Shaping a nanobody interface against a ParE-like toxin

The target is a bacterial ParE-like toxin domain-containing protein, represented by this sequence: MTSRTTERFRSAYANLPDQVRRRVREAYRRFRDNPRHPSLQFRQVHTARPIYSARVGLGYRALAVIEGELIIWFWIGTHAEYDRLLRSL

Its site is a patch of hydrophobic strand residues bordered by charged side chains, loops and helices. The binder is a nanobody, which starts as: EVQLVESGGGLVQPGGSLTLSCAASGFTFEILLMAWYRQAPGKKRELVAGIAFLGSTKYMDSVKGRFTISRDNAKNSVYLQMNSLRAEDTAVYYCAAWSPDNSARDYWGQGTLVTVSS

Here is the predicted structure of the unmutated complex.
Amino acid sequence: MTSRTTERFRSAYANLPDQVRRRVREAYRRFRDNPRHPSLQFRQVHTARPIYSARVGLGYRALAVIEGELIIWFWIGTHAEYDRLLRSL
Amino acid sequence: EVQLVESGGGLVQPGGSLTLSCAASGFTFEILLMAWYRQAPGKKRELVAGIAFLGSTKYMDSVKGRFTISRDNAKNSVYLQMNSLRAEDTAVYYCAAWSPDNSARDYWGQGTLVTVSS
Repeated sequence: MTSRTTERFRSAYANLPDQVRRRVREAYRRFRDNPRHPSLQFRQVHTARPIYSARVGLGYRALAVIEGELIIWFWIGTHAEYDRLLRSL
Repeated sequence: EVQLVESGGGLVQPGGSLTLSCAASGFTFEILLMAWYRQAPGKKRELVAGIAFLGSTKYMDSVKGRFTISRDNAKNSVYLQMNSLRAEDTAVYYCAAWSPDNSARDYWGQGTLVTVSS
């Protein structure tokens, strides 16, 4: 599996609190080892698009779009922001 | 700067065929999720077919086996081959694009009318 990030994802990541950034790195290591790790709750969250959500912890979630072995992480934010974004997707 | 332009709509008899084209400009095309939607008068817009950036496809049940979506990254274009057309396929067909680079927005073309009538 090949992971990529968008510039907007990287910018949002850089603006996260230090504690949240550590949790993102830990979540990514778990994802790399096993995308089905229960703590990630990795699942498709859009009916028409291959958009997936992963739980980061501390009330944060990340979104990716996936095809085959390619995954593009494009969003990260709080669960409240995530809920609003899903309603607009 | 960013544009989707559909073409290829028209009047066709039941059982006939049409090919719709959508040319995209102003995008990084190879990472786009592309789709065709349609809307008949008085109906909600519905997804017809989608194609992801590595070529995986999805179709609504009523068009499976009759319609084929494809993309040509060299031409920044997506196509919908429609075969065995039926009266119920009559609608305005819209090309749509979604990019992870600008995930808050969908982009839409102007639509192209397909009429299937005797």

All structures and binding outcomes described here are computed predictions, and none comes from an experiment. Residues are numbered sequentially along each chain, not by an antibody scheme.

In the starting model, the binder's CDR2 loop gathers around target E67. Binder I31 and L33 in CDR1, with W98 and P100 in CDR3, cover a surface that includes target V65, I72 and F74. Each mutant is made from, and compared with, the best design so far, called the incumbent.

The first mutant, F53→N/L54→M, is predicted to bind far worse. Binder F53 originally lies against target V65, E67, L70 and I72, and L54 against E67, but the mutant cannot be placed reliably. Lost hydrophobic cover is a plausible cause, although the edits are not tested separately.

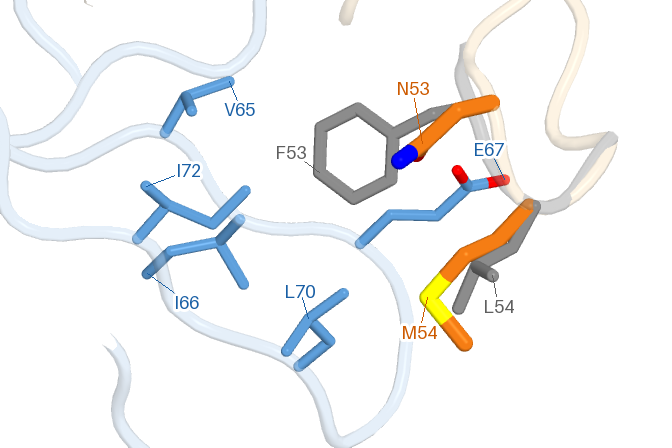
F53→N/L54→M is overlaid on the earlier pose near target V65, E67 and I72, with old side chains gray, new ones orange and target residues blue. Dashes in these pictures mark polar contacts in a single prediction; the text counts only contacts that most of the models share.

F29→D gives worse predicted binding. Binder F29, in CDR1, has no stable contact with the target, and the mutant has no dependable pose, so contacts do not explain the loss.

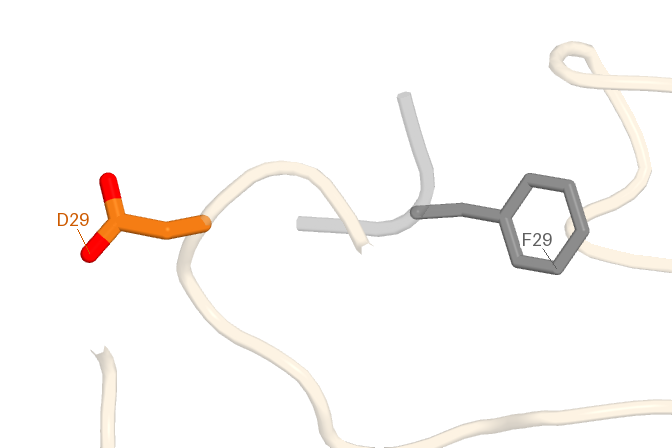
F29→D is overlaid on the earlier pose, with no target residue near enough to draw.

S103→I leaves predicted binding about the same. In CDR3, serine touches target F74, whereas isoleucine also reaches W75 and L85. Binder P100 loses target I72, perhaps offsetting the gain, and the edit is not kept.

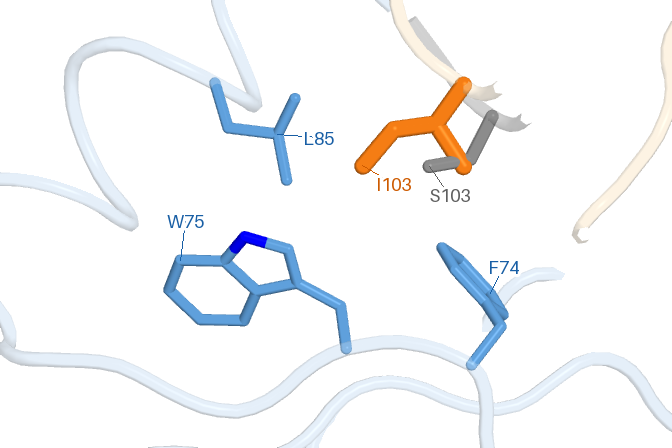
S103→I is shown beside target F74, W75 and L85.

The mutant I31→L/P100→F is predicted to bind worse. Both original residues touch target I72, with P100 also meeting V65 and F74, while the mutant's placement is uncertain. Replacing a rigid proline may reshape CDR3, but either edit could be responsible.

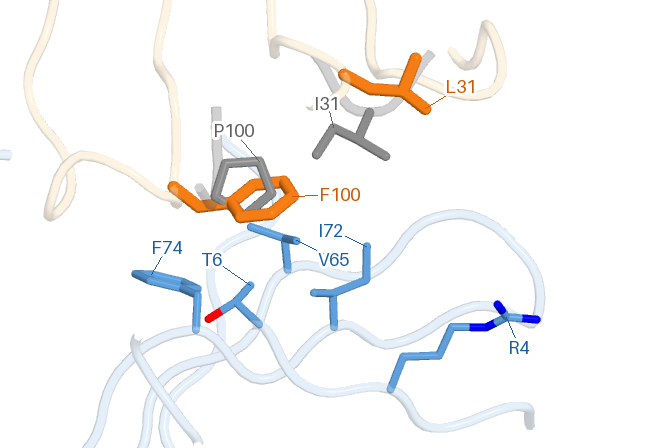
I31→L/P100→F is shown near target V65, I72 and F74.

With F53→T, modelled binding is far worse, and no reliable pose emerges. Threonine is probably too small and polar to replace the ring against target V65, L70 and I72.

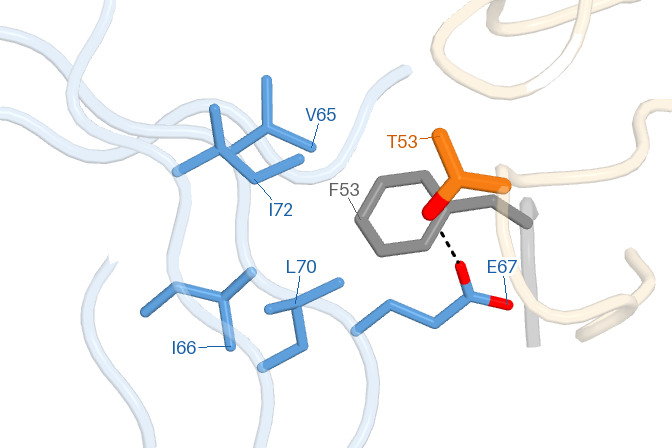
F53→T is shown with target V65, E67, L70 and I72.

L54→W/K58→M is expected to bind far worse. In the incumbent, binder L54 rests on target E67 and K58 hydrogen-bonds to the backbone of target T47. Tryptophan may crowd CDR2, and methionine cannot donate lysine's hydrogen bond, but without a trustworthy pose neither explanation is secure.

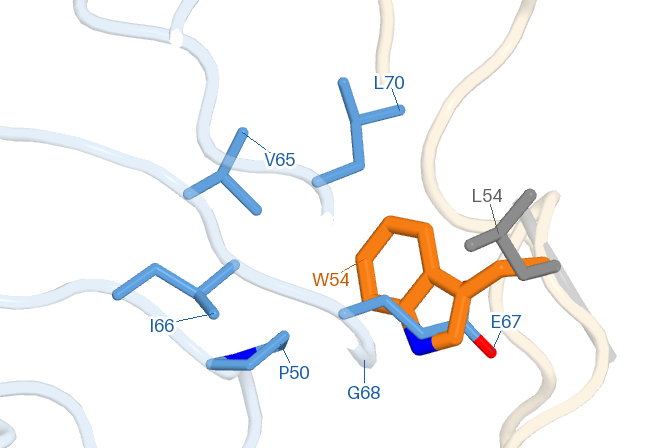
L54→W is overlaid on the earlier pose near target V65, E67 and L70.

F53→I makes little difference to predicted binding. Isoleucine retains the backbone hydrogen bond to target E67 and the contact with L70, although the ring's other packing disappears and binder P100 leaves target V65. Set against threonine, this suggests that hydrophobicity matters more here than aromaticity. The starting design remains the incumbent.

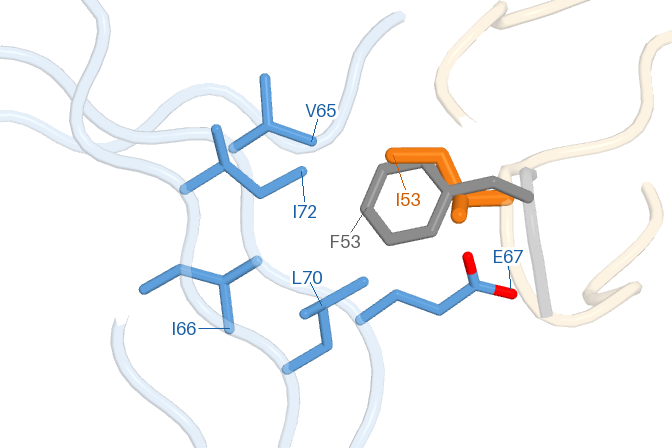
F53→I is shown with target V65, E67, L70 and I72.

A52→L/S103→I is predicted to bind better, and both edits are carried forward. Binder A52 touches only target E67, while leucine also reaches P50. Binder I103 extends from target F74 to R8, W75 and L85, as P100 again loses I72. Because S103→I alone is neutral, the gain probably comes from leucine filling space beside P50, or from the pair together.

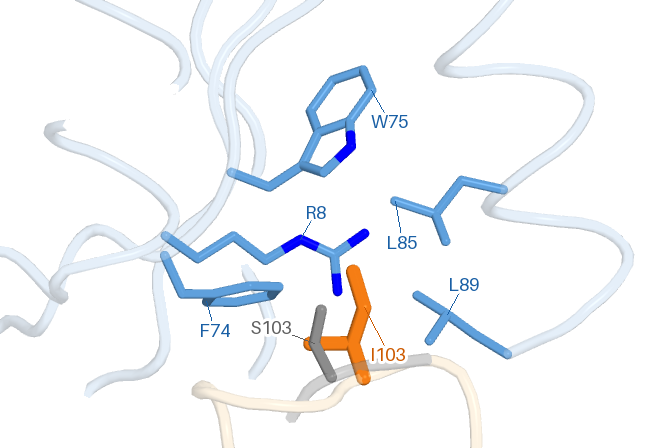
S103→I is shown among target R8, F74, W75 and L85.

On this incumbent, F29→D yields better predicted binding and is kept. Where phenylalanine has no lasting contact, aspartate lies against target T6 and E7 and hydrogen-bonds to the backbone of E7 and R8. A carboxylate suits the exposed amide groups at the start of a helix, which may explain the gain.

The surrounding contacts also shift. Binder T28 meets target E7, E30 forms a salt bridge with target R4, and L32 reaches target V65, while F53 stops packing against V65, E67 and I72. Since the same edit is unfavorable in the starting design, its benefit appears to depend on the changes at 52 and 103.

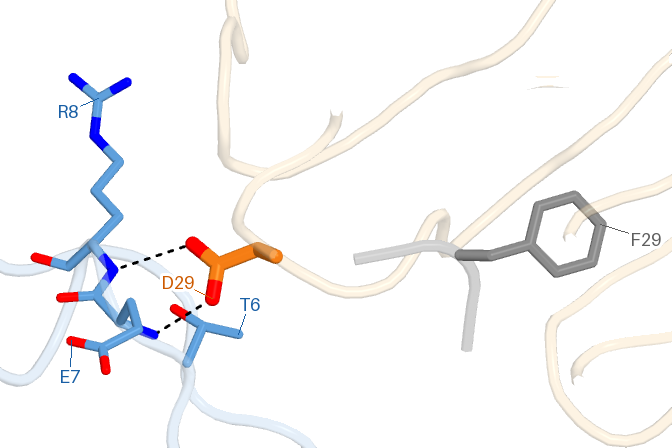
F29→D is shown beside target T6, E7 and R8, with the old binder overlaid on the new pose.

T28→G/F53→R makes predicted binding far worse. Glycine gives up threonine's contact with target E7. Arginine keeps the backbone bond to target E67 but brings a positive charge close to target R4, and binder D29 loses its hold on T6 and E7. Both repulsion and a looser CDR1 may contribute.

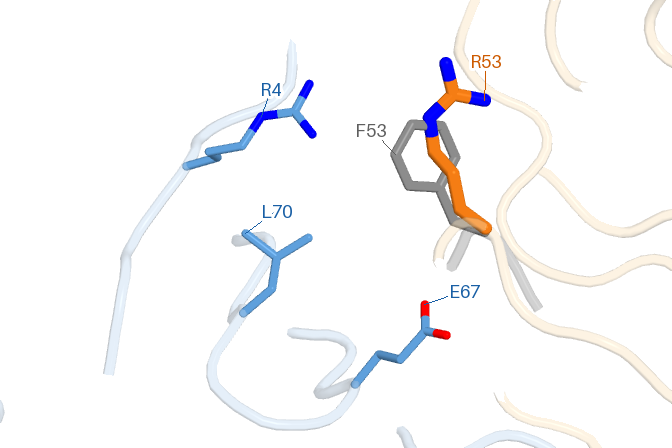
F53→R is shown with target R4, E67 and L70.

The L54→Y mutant is predicted to bind worse. Tyrosine preserves leucine's contacts with target E67 and L70, adds I72 and hydrogen-bonds to R4. Binder D29 gains a salt bridge to target R8, but T28 loses E7, and D29 loses T6 and its bond to the E7 backbone. The larger ring seems to gain its contacts at CDR1's expense.

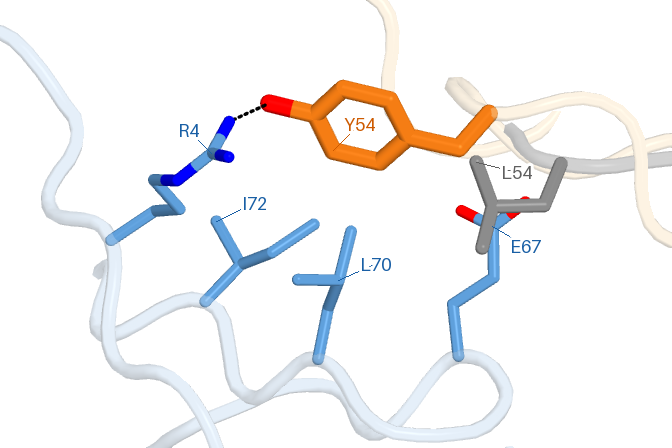
L54→Y is shown near target R4, E67, L70 and I72.

With A104→T, the design is predicted to bind better and becomes the incumbent. Alanine in CDR3 only grazes target L85 and S88, whereas threonine settles against both. Its methyl and hydroxyl groups plausibly suit this partly nonpolar, partly polar helix surface.

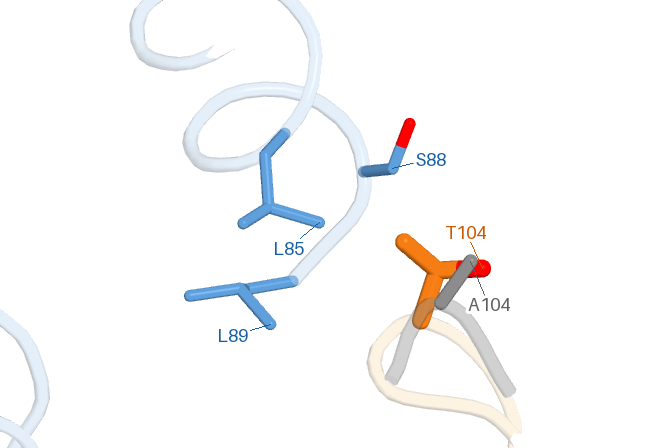
A104→T is shown beside target L85, S88 and L89.

D106→R leads to far worse computed binding. The binder's aspartate forms a salt bridge with target R49, while arginine finds no stable partner. Reversing the charge removes an attraction and probably introduces repulsion.

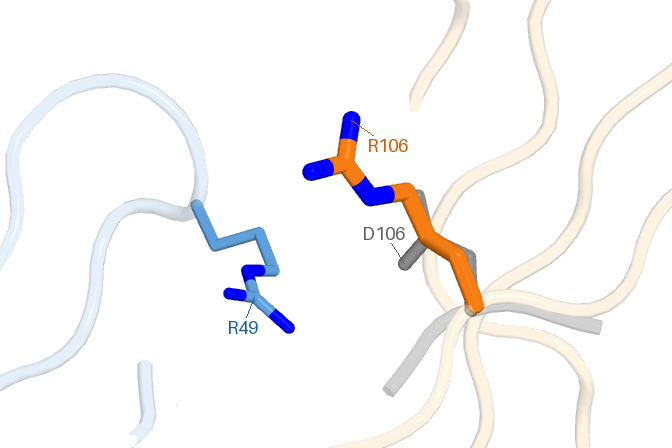
D106→R is shown with target R49.

L54→Y, now made with T104 present, is predicted to bind far worse. Tyrosine again adds target I72, though without the bond to R4. Binder E30 gains target T6 and D101 pairs with target R8, yet D29 loses T6 and E7. The recurrence suggests that new contacts do not compensate for disturbing D29.

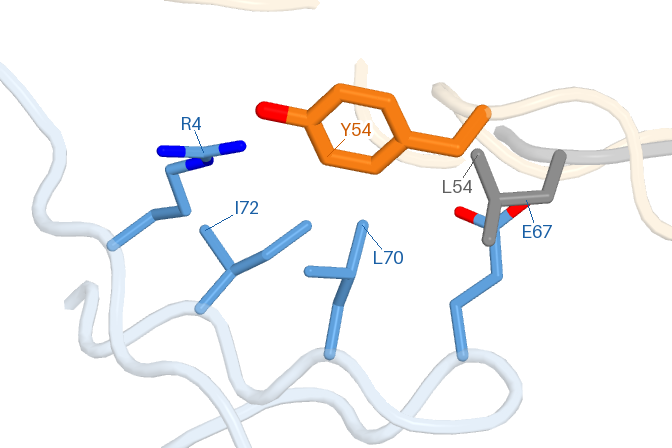
L54→Y is shown among target R4, E67, L70 and I72.

After T28→L, modelled binding is worse. Binder T28 rests against target E7, but leucine makes no consistent contact. A small polar residue may fit this charged edge more comfortably.

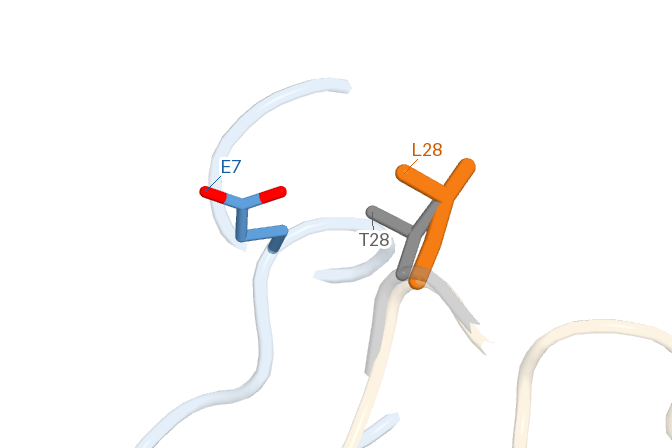
T28→L is shown near target E7.

L32→F/I103→F is predicted to bind about as well as the incumbent and is not retained. Binder F32 adds target P50 and E67 to leucine's V65 and I72, and F103 touches the same residues as isoleucine. Binder P100 gains target V65 and I72, but D29 releases T6 and E7, so gains and losses may cancel.

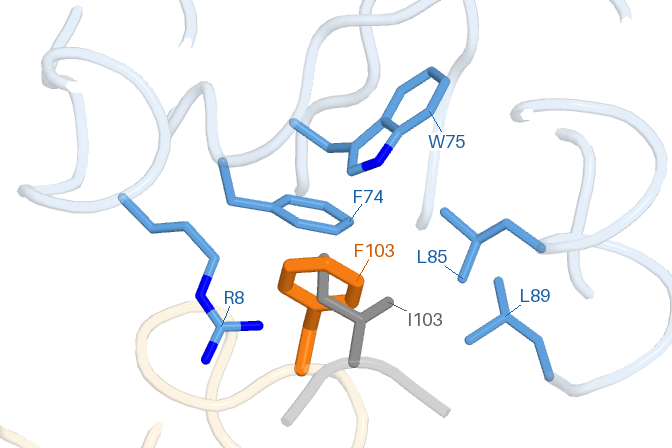
I103→F is shown among target R8, F74, W75 and L85.

R105→A is predicted to bind better and is kept. Neither residue at this CDR3 position touches the target consistently, so contacts offer no explanation. Removing a positive charge might ease the approach to an arginine-rich site.

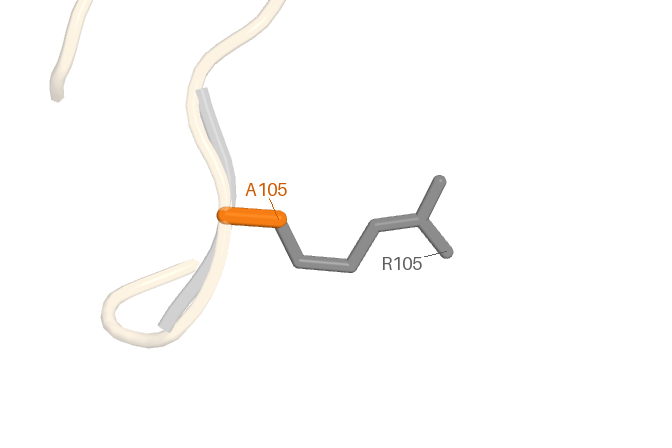
R105→A is shown with no target residue close enough to draw.

The best design overall carries F29→D/A52→L/S103→I/A104→T/R105→A. It has a confidently modelled interface and is predicted to bind far better than the start. Its sequence is: EVQLVESGGGLVQPGGSLTLSCAASGFTDEILLMAWYRQAPGKKRELVAGILFLGSTKYMDSVKGRFTISRDNAKNSVYLQMNSLRAEDTAVYYCAAWSPDNITADYWGQGTLVTVSS

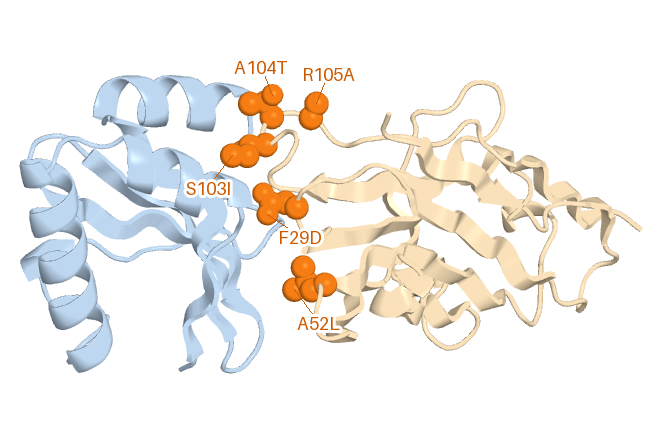
The whole final complex is shown with the target pale blue, the binder pale orange and side chains that differ from the start as orange spheres.

For this target, the predictions favor a hydrophobic center held by polar contacts at its edges. Binder L32, W98, P100 and I103 together cover target V65, I72, F74 and W75, with a modest threonine at 104 against the helix at S88. In CDR2, the backbone of residues 53 to 56 and the S56 side chain hydrogen-bond to target E67, supported by leucines at 52 and 54 and a hydrophobic residue at 53. Acidic E30 and D106 pair with target R4 and R49, and alanine is preferred to arginine at 105. Once L52 and I103 are present, aspartate at 29 engages the backbone of target E7 and R8, and threonine is favored beside it at 28.

The predictions argue against small polar residues at binder position 53, positive charge facing target R49 and possibly R4, and bulky aromatics at 54. Extra packing offers no predicted benefit in these mutants when it pulls binder D29 away from target T6 and E7.